# Shaping a nanobody interface against a DUF1902 protein

The starting design is a 124-residue nanobody that sets all three of its binding loops against a DUF1902 domain-containing protein from Acetobacteraceae.

Target sequence: MTKFTIRAHWDTDARVWWAESEDVPGLVAEAETHEALIADLRMIVPELLMLNTPEVHHDRMIMSIISDQAEEVSYA

Starting nanobody: QVQLQESGGGLVQPGGSLRLSCAASGRTFSRYPMGWFRQAPGKGREFVASIYSAGSRTDYTDSVKGRFTISRDNAKNTMYLQMNNLKPEDTATYYCARIINIDVLDRPEGADHWGQGTQVTVSS

Numbering runs sequentially along each chain and follows no antibody scheme. In CDR1, Arg31 and Tyr32 lie along a helical face of the target that spans Asp40 to Asn52, while Pro33 rests on target Val28. CDR2 gathers around Glu30 on a target strand. CDR3 reaches the helix through Arg98 and Ile100, and the target's Gly26 loop through Asn101 and Ile102.

All structures and binding changes described here are computed predictions, not measurements. Each candidate is built on and compared with the baseline, the best design so far. Substitutions are always in the nanobody.

## The helix face and the Glu30 strand

Changing arginine 31 to leucine in CDR1 gives a predicted gain. Both side chains lie against target Asp40, Met43 and Ile44. The arginine makes no salt bridge with the aspartate, so a compact nonpolar group plausibly suits the methionine and isoleucine better than a long charged one. Leu31 joins the baseline.

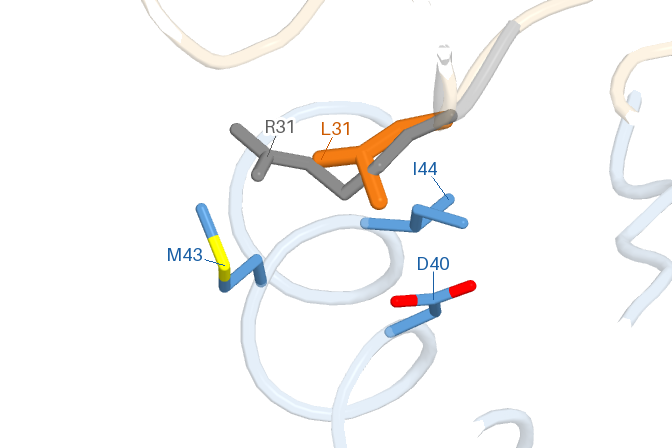
Arginine 31 to leucine, with the old side chain in gray, the new one in orange, and target Asp40, Met43 and Ile44 in blue. Here and below, any dashes link polar atoms that lie close in one sampled model; the text counts only contacts that most of the models share.

The next candidate pairs tyrosine 52 to valine in CDR2 with asparagine 101 to aspartate in CDR3, and it comes out far behind in the prediction. In the baseline, Tyr52 covers target Val28 and Glu30, and Asn101 touches target Gly26. The candidate has no reliable docked position. Losing the ring or adding a negative charge near an acidic target could each be responsible.

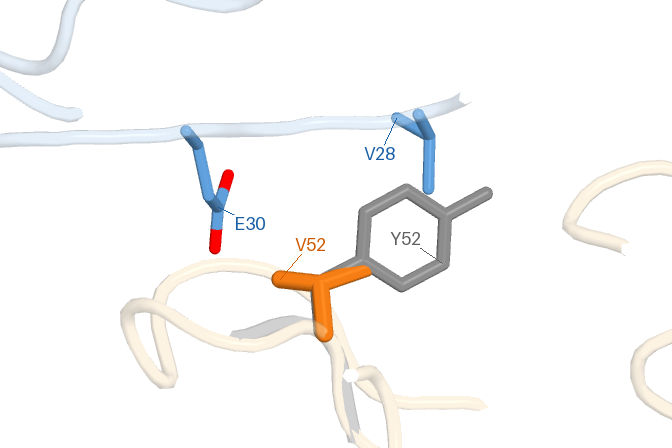
Tyrosine 52 to valine, overlaid on the baseline pose beside target Val28 and Glu30.

Within CDR2, serine 53 to tyrosine together with serine 56 to histidine is computed to be strongly unfavorable. Ser53 hydrogen-bonds to the backbone of target Glu30, while Ser56 bonds to the same glutamate and touches target Val16. Two rings may crowd this close polar network, although the candidate's placement is too uncertain to tell.

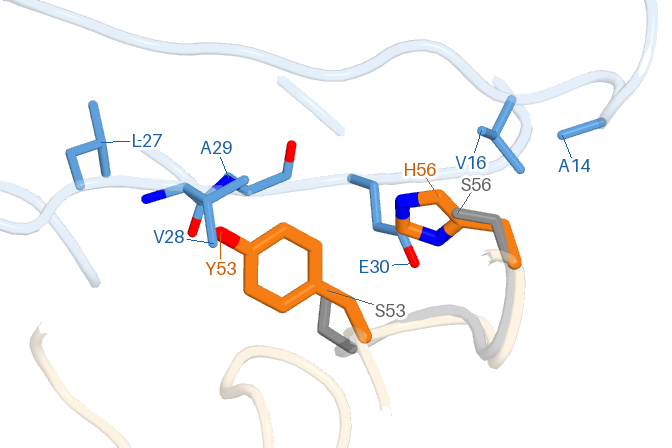
Serine 53 to tyrosine and serine 56 to histidine, overlaid on the baseline pose near target Val16, Ala29 and Glu30.

With tyrosine 52 to tryptophan and serine 56 to arginine, the modelled interface improves. The larger ring at 52 keeps its contacts with target Val28 and Glu30 and extends to target Trp18. Arg56 stays against target Val16 and Glu30, and now also forms a hydrogen bond to the backbone of target Ala14 and a salt bridge with target Glu32. Next door, the backbone of Arg57 gains a hydrogen bond to target Glu30. Broader aromatic packing and charge pairing may both help, but this comparison cannot divide the credit. Trp52 and Arg56 are carried forward with Leu31.

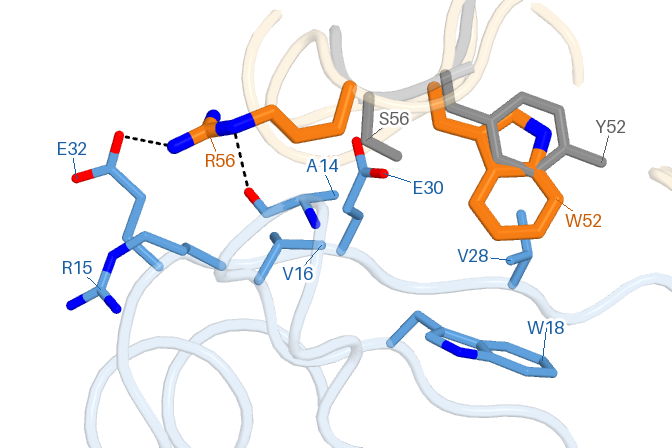
Tyrosine 52 to tryptophan and serine 56 to arginine among target Ala14, Val16, Trp18, Val28, Glu30 and Glu32.

## CDR3 between the Gly26 loop and the helix

Combining asparagine 101 to histidine with aspartate 103 to serine brings a large predicted loss. Asn101 sits against target Gly26, which Asp103 only grazes. These light contacts do not explain why the candidate lacks a dependable pose; an altered CDR3 shape is one possibility.

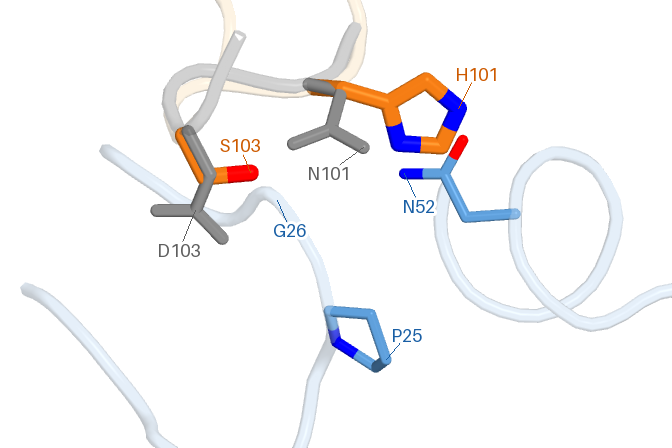
Asparagine 101 to histidine and aspartate 103 to serine, overlaid on the baseline pose near target Pro25, Gly26 and Asn52.

Isoleucine 100 to valine leaves the prediction essentially unchanged. Although one carbon smaller, valine still meets target Leu48 and Leu51 and keeps the backbone hydrogen bond to target Asn52. The extra methyl group appears to add little, and the baseline retains Ile100.

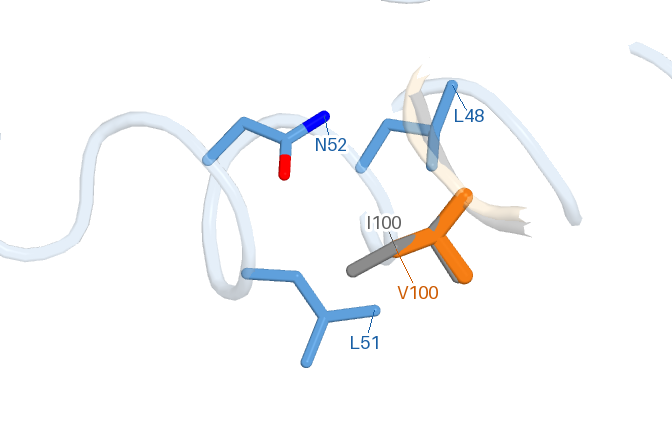
Isoleucine 100 to valine beside target Leu48, Leu51 and Asn52.

## CDR1 and CDR2 across the helix and strands

A candidate carrying tyrosine 32 to valine and arginine 56 to lysine is predicted to destabilize the complex greatly, and it cannot be placed with confidence. Tyr32 normally lies over target Ile44, Glu47 and Leu48 and hydrogen-bonds to the glutamate. Valine has neither its reach nor its hydroxyl. Lysine keeps the charge that pairs with target Glu32 but offers fewer hydrogen-bond donors than arginine. Either substitution could contribute.

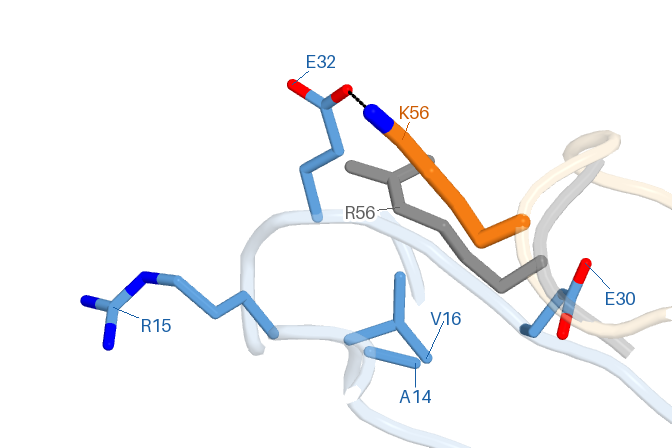
Arginine 56 to lysine near target Ala14, Val16, Glu30 and Glu32.

Returning leucine 31 to arginine and tryptophan 52 to tyrosine makes the modelled interface deteriorate sharply. This removes the leucine from target Met43 and Ile44 and the larger ring from target Trp18, and no clear pose emerges. The candidate differs from the starting design only by Arg56, so that residue alone does not account for the baseline's advantage.

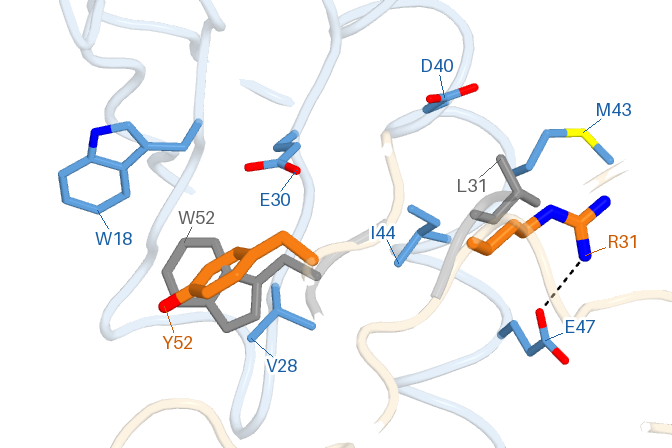
Leucine 31 to arginine and tryptophan 52 to tyrosine, with target Trp18, Val28, Glu30, Met43 and Ile44.

In CDR2, glycine 55 to aspartate is computed to be highly unfavorable. The glycine backbone hydrogen-bonds to target Glu30, so aspartate would bring one negative charge close to another. Glycine may also allow a backbone turn that other residues resist. With no trustworthy pose for the candidate, both ideas remain inferences.

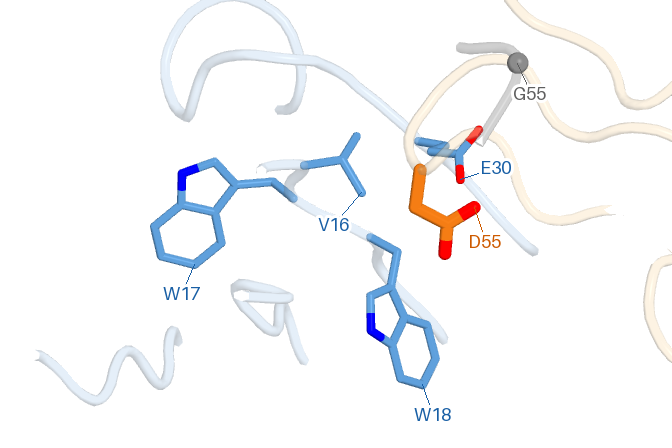
Glycine 55 to aspartate, overlaid on the baseline pose near target Val16, Trp18 and Glu30.

## The helix around Ile44 and Glu47

Tyrosine 32 to valine, now paired with arginine 98 to glutamine, falls far behind in the prediction. Both original residues engage target Glu47, the tyrosine through a hydrogen bond and the arginine through a salt bridge. The candidate gives up a ring, a hydroxyl and a positive charge at once, and its position on the target is unresolved.

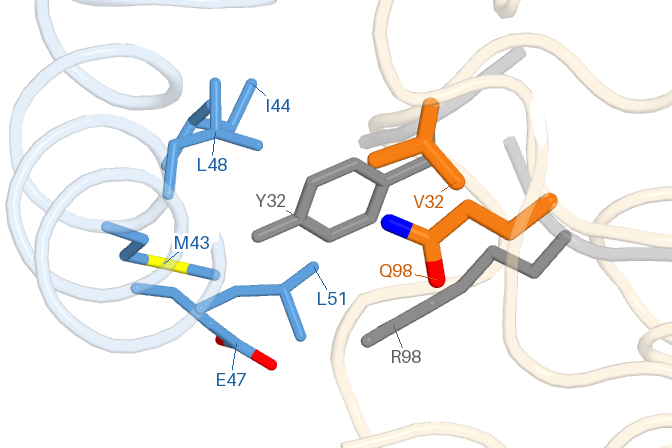
Tyrosine 32 to valine and arginine 98 to glutamine beside target Ile44, Glu47, Leu48 and Leu51.

On its own, tyrosine 32 to glutamine produces a large predicted loss, with no convincing docked arrangement. Glutamine could in principle hydrogen-bond to target Glu47, but it has no broad ring to lay over target Ile44 and Leu48. This single substitution suggests that polarity alone is insufficient here.

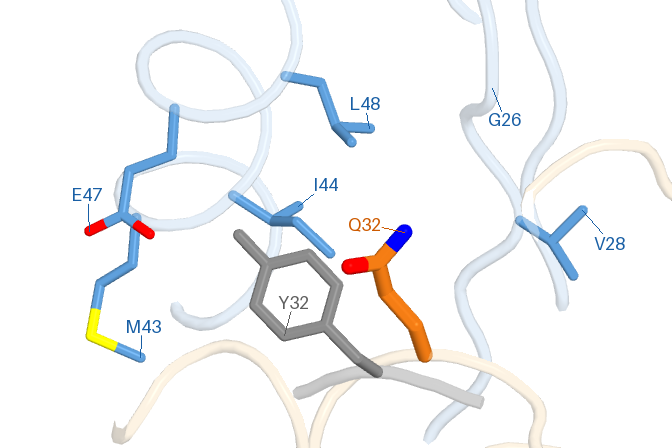
Tyrosine 32 to glutamine near target Ile44, Glu47 and Leu48.

The modelled interface deteriorates severely with tyrosine 32 to aspartate plus isoleucine 100 to threonine. Aspartate would face the like charge of target Glu47, and threonine would bring a hydroxyl to the nonpolar patch of target Leu48 and Leu51. Both look mismatched, though the pose is uncertain and their effects cannot be separated.

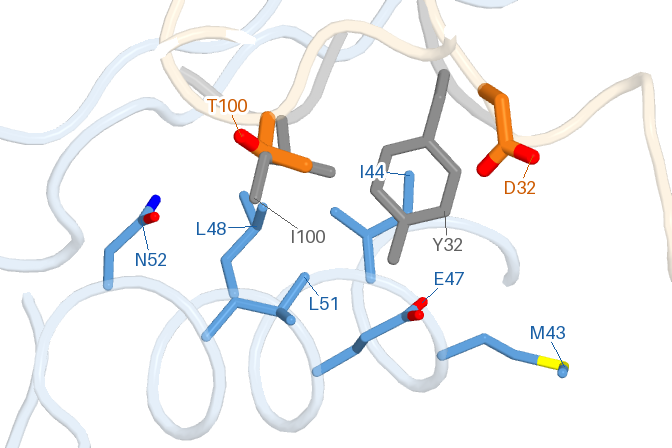
Tyrosine 32 to aspartate and isoleucine 100 to threonine along target Ile44, Glu47, Leu48 and Leu51.

Reverting only leucine 31 to arginine is predicted to destabilize the complex greatly. The direction fits a preference for a nonpolar side chain against target Met43 and Ile44. The contacts do not explain the size of the loss, since Arg31 occupies this patch in the starting design, yet this candidate has no reliable pose.

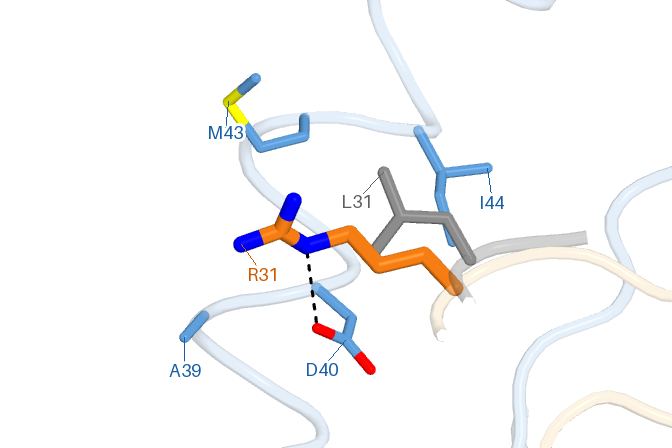
Leucine 31 to arginine beside target Asp40, Met43 and Ile44.

## The CDR2 turn

Arginine 56 to threonine comes out behind in the prediction. Threonine still touches target Ala14 and Val16 and hydrogen-bonds to target Glu30, but the salt bridge to target Glu32 and the bond to the alanine's backbone disappear. Gly55 and Arg57 also lose their backbone bonds to target Glu30. Because Trp52 is unchanged, this shows a contribution from Arg56 itself, perhaps partly through holding the turn in place.

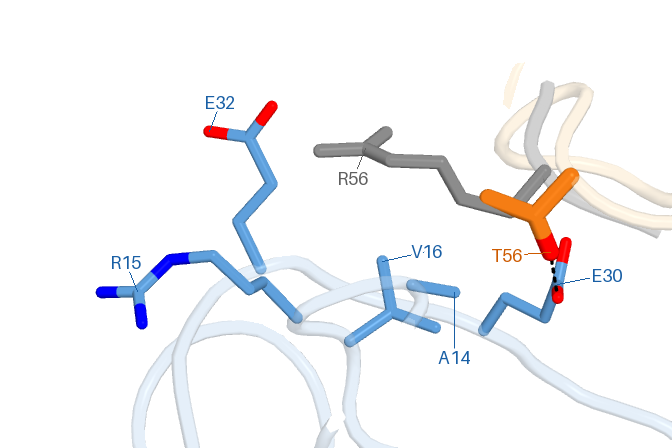
Arginine 56 to threonine among target Ala14, Val16, Glu30 and Glu32.

For glycine 55 to leucine, the predicted loss is large. Leucine reaches target Trp18, but the backbone bond from position 55 to target Glu30 is gone and the nanobody shifts. Trp52 leaves target Trp18, while Ser53 and Arg56 lose their bonds to the backbones of target Glu30 and Ala14, respectively. Since acidic and nonpolar replacements both fare poorly, the turn probably depends on glycine's small size or flexibility.

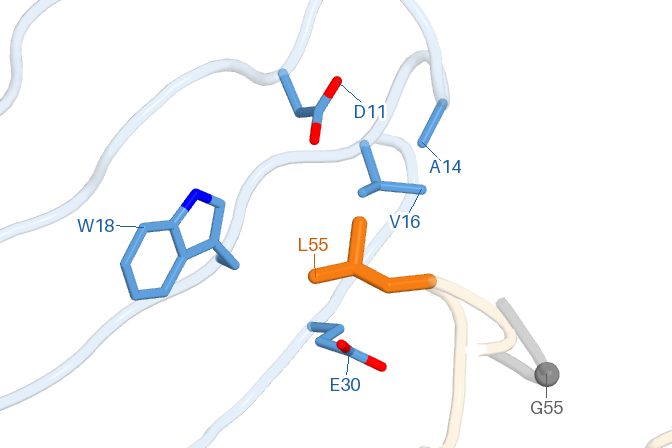
Glycine 55 to leucine, with the baseline nanobody overlaid on the new pose near target Ala14, Trp18 and Glu30.

## Contacts at Gly26, Glu30 and Glu47

Tyrosine 32 to asparagine with isoleucine 102 to leucine is computed to be very unfavorable, leaving the binding position undetermined. Ile102 nestles against target Gly26 and Val28 and shares a backbone-to-backbone hydrogen bond with the glycine. Leucine's different branching might disturb that fit, but removing the Tyr32 ring from the helix could be enough by itself.

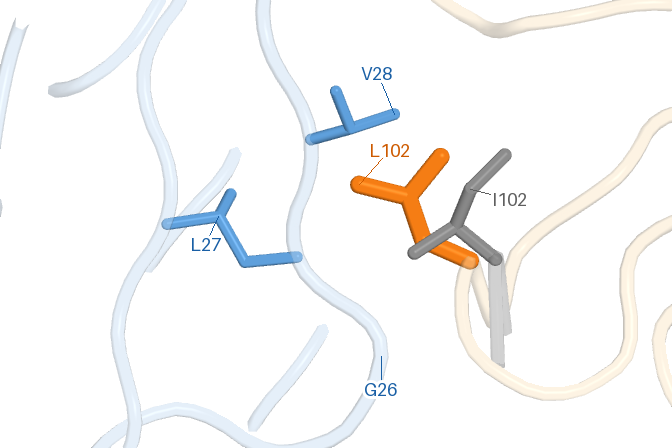
Isoleucine 102 to leucine, overlaid on the baseline pose beside target Gly26, Leu27 and Val28.

Two CDR3 substitutions, arginine 98 to glutamine and aspartate 112 to asparagine, together give a predicted loss. The salt bridge to target Glu47 vanishes, Gln98 finds no lasting partner on the target, and Ile102 loses its packing against target Gly26. Residue 112 only skims target Leu51 in either form. The missing charge pair is the likelier cause, although it is not tested alone.

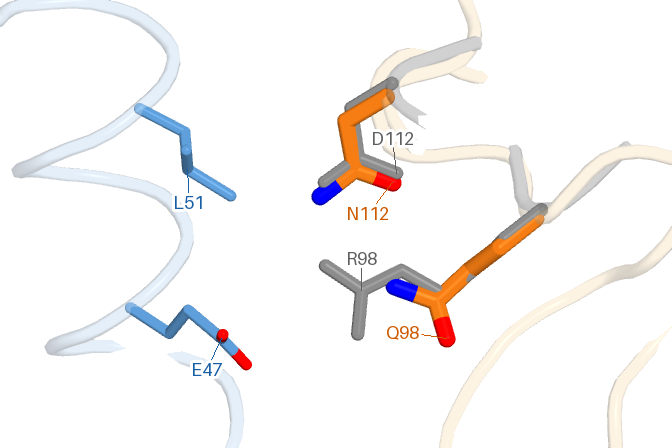
Arginine 98 to glutamine and aspartate 112 to asparagine near target Glu47 and Leu51.

Serine 53 to aspartate puts the candidate far behind in the prediction. Aspartate keeps the bond to the backbone of target Glu30 and presses against that residue and target Ala29. Arg57 even gains a salt bridge with target Asp11 and contact with target Trp18. However, Tyr32 leaves target Ile44, and Arg56 loses its bond to the backbone of target Ala14. Those losses, along with the cost of placing an acid beside a glutamate, may outweigh the additions.

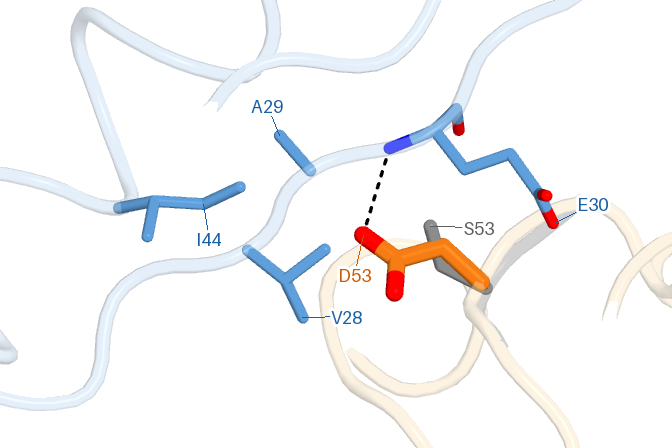
Serine 53 to aspartate with target Val28, Ala29, Glu30 and Ile44.

When tyrosine 32 is changed to tryptophan, the modelled interface deteriorates. The new ring still covers target Ile44, Glu47 and Leu48, but the hydrogen bond to the glutamate is lost, and Ile100 no longer meets target Leu48. Arg57 again picks up target Asp11 and Trp18 without making up the difference. An aromatic ring seems to preserve the pose, while tyrosine's size and hydroxyl appear to fit more closely.

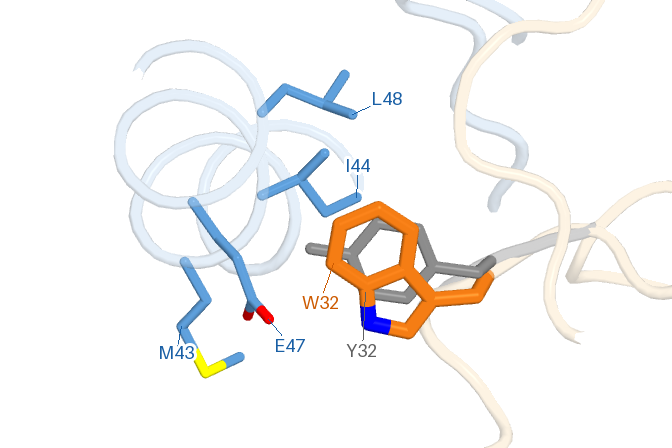
Tyrosine 32 to tryptophan against target Met43, Ile44, Glu47 and Leu48.

## The whole interface

The best design carries arginine 31 to leucine, tyrosine 52 to tryptophan and serine 56 to arginine. It comes out far ahead of the starting design in the prediction, and its interface is modelled with confidence.

Final nanobody: QVQLQESGGGLVQPGGSLRLSCAASGRTFSLYPMGWFRQAPGKGREFVASIWSAGRRTDYTDSVKGRFTISRDNAKNTMYLQMNNLKPEDTATYYCARIINIDVLDRPEGADHWGQGTQVTVSS

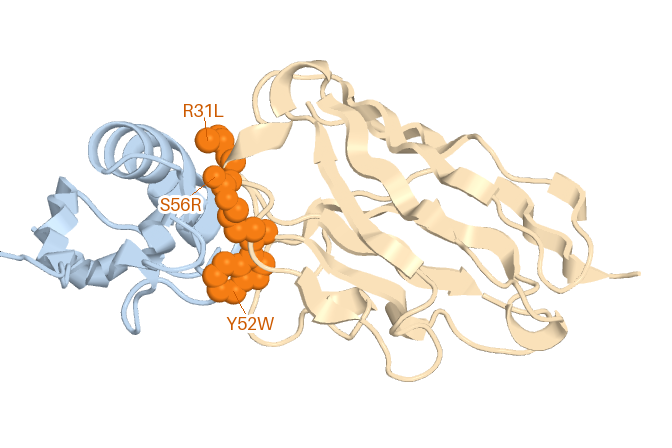
The final complex, with the target in pale blue, the nanobody in pale orange, and the substituted side chains Leu31, Trp52 and Arg56 as orange spheres.

Along the target helix, the predictions favor nonpolar coverage combined with polar partners for target Glu47. That means leucine at nanobody position 31, tyrosine at 32 for both its ring and its hydroxyl, and probably a positive charge at 98. Isoleucine and valine serve about equally at 100.

On the target strands, they favor a large aromatic residue at 52 that reaches target Trp18, and an arginine at 56 that reaches target Ala14 and Glu32. Between these, a small neutral serine at 53 and a glycine at 55 appear to keep CDR2 wrapped around target Glu30. At the target's Gly26 loop, Asn101 and Ile102 are prudent to keep, though neither is tested alone.

The predictions disfavor arginine at 31, every tested replacement of Tyr32, acids at 53 or 55, and bulk at 55. They also disfavor new contacts that come at the expense of the established packing and backbone hydrogen bonds.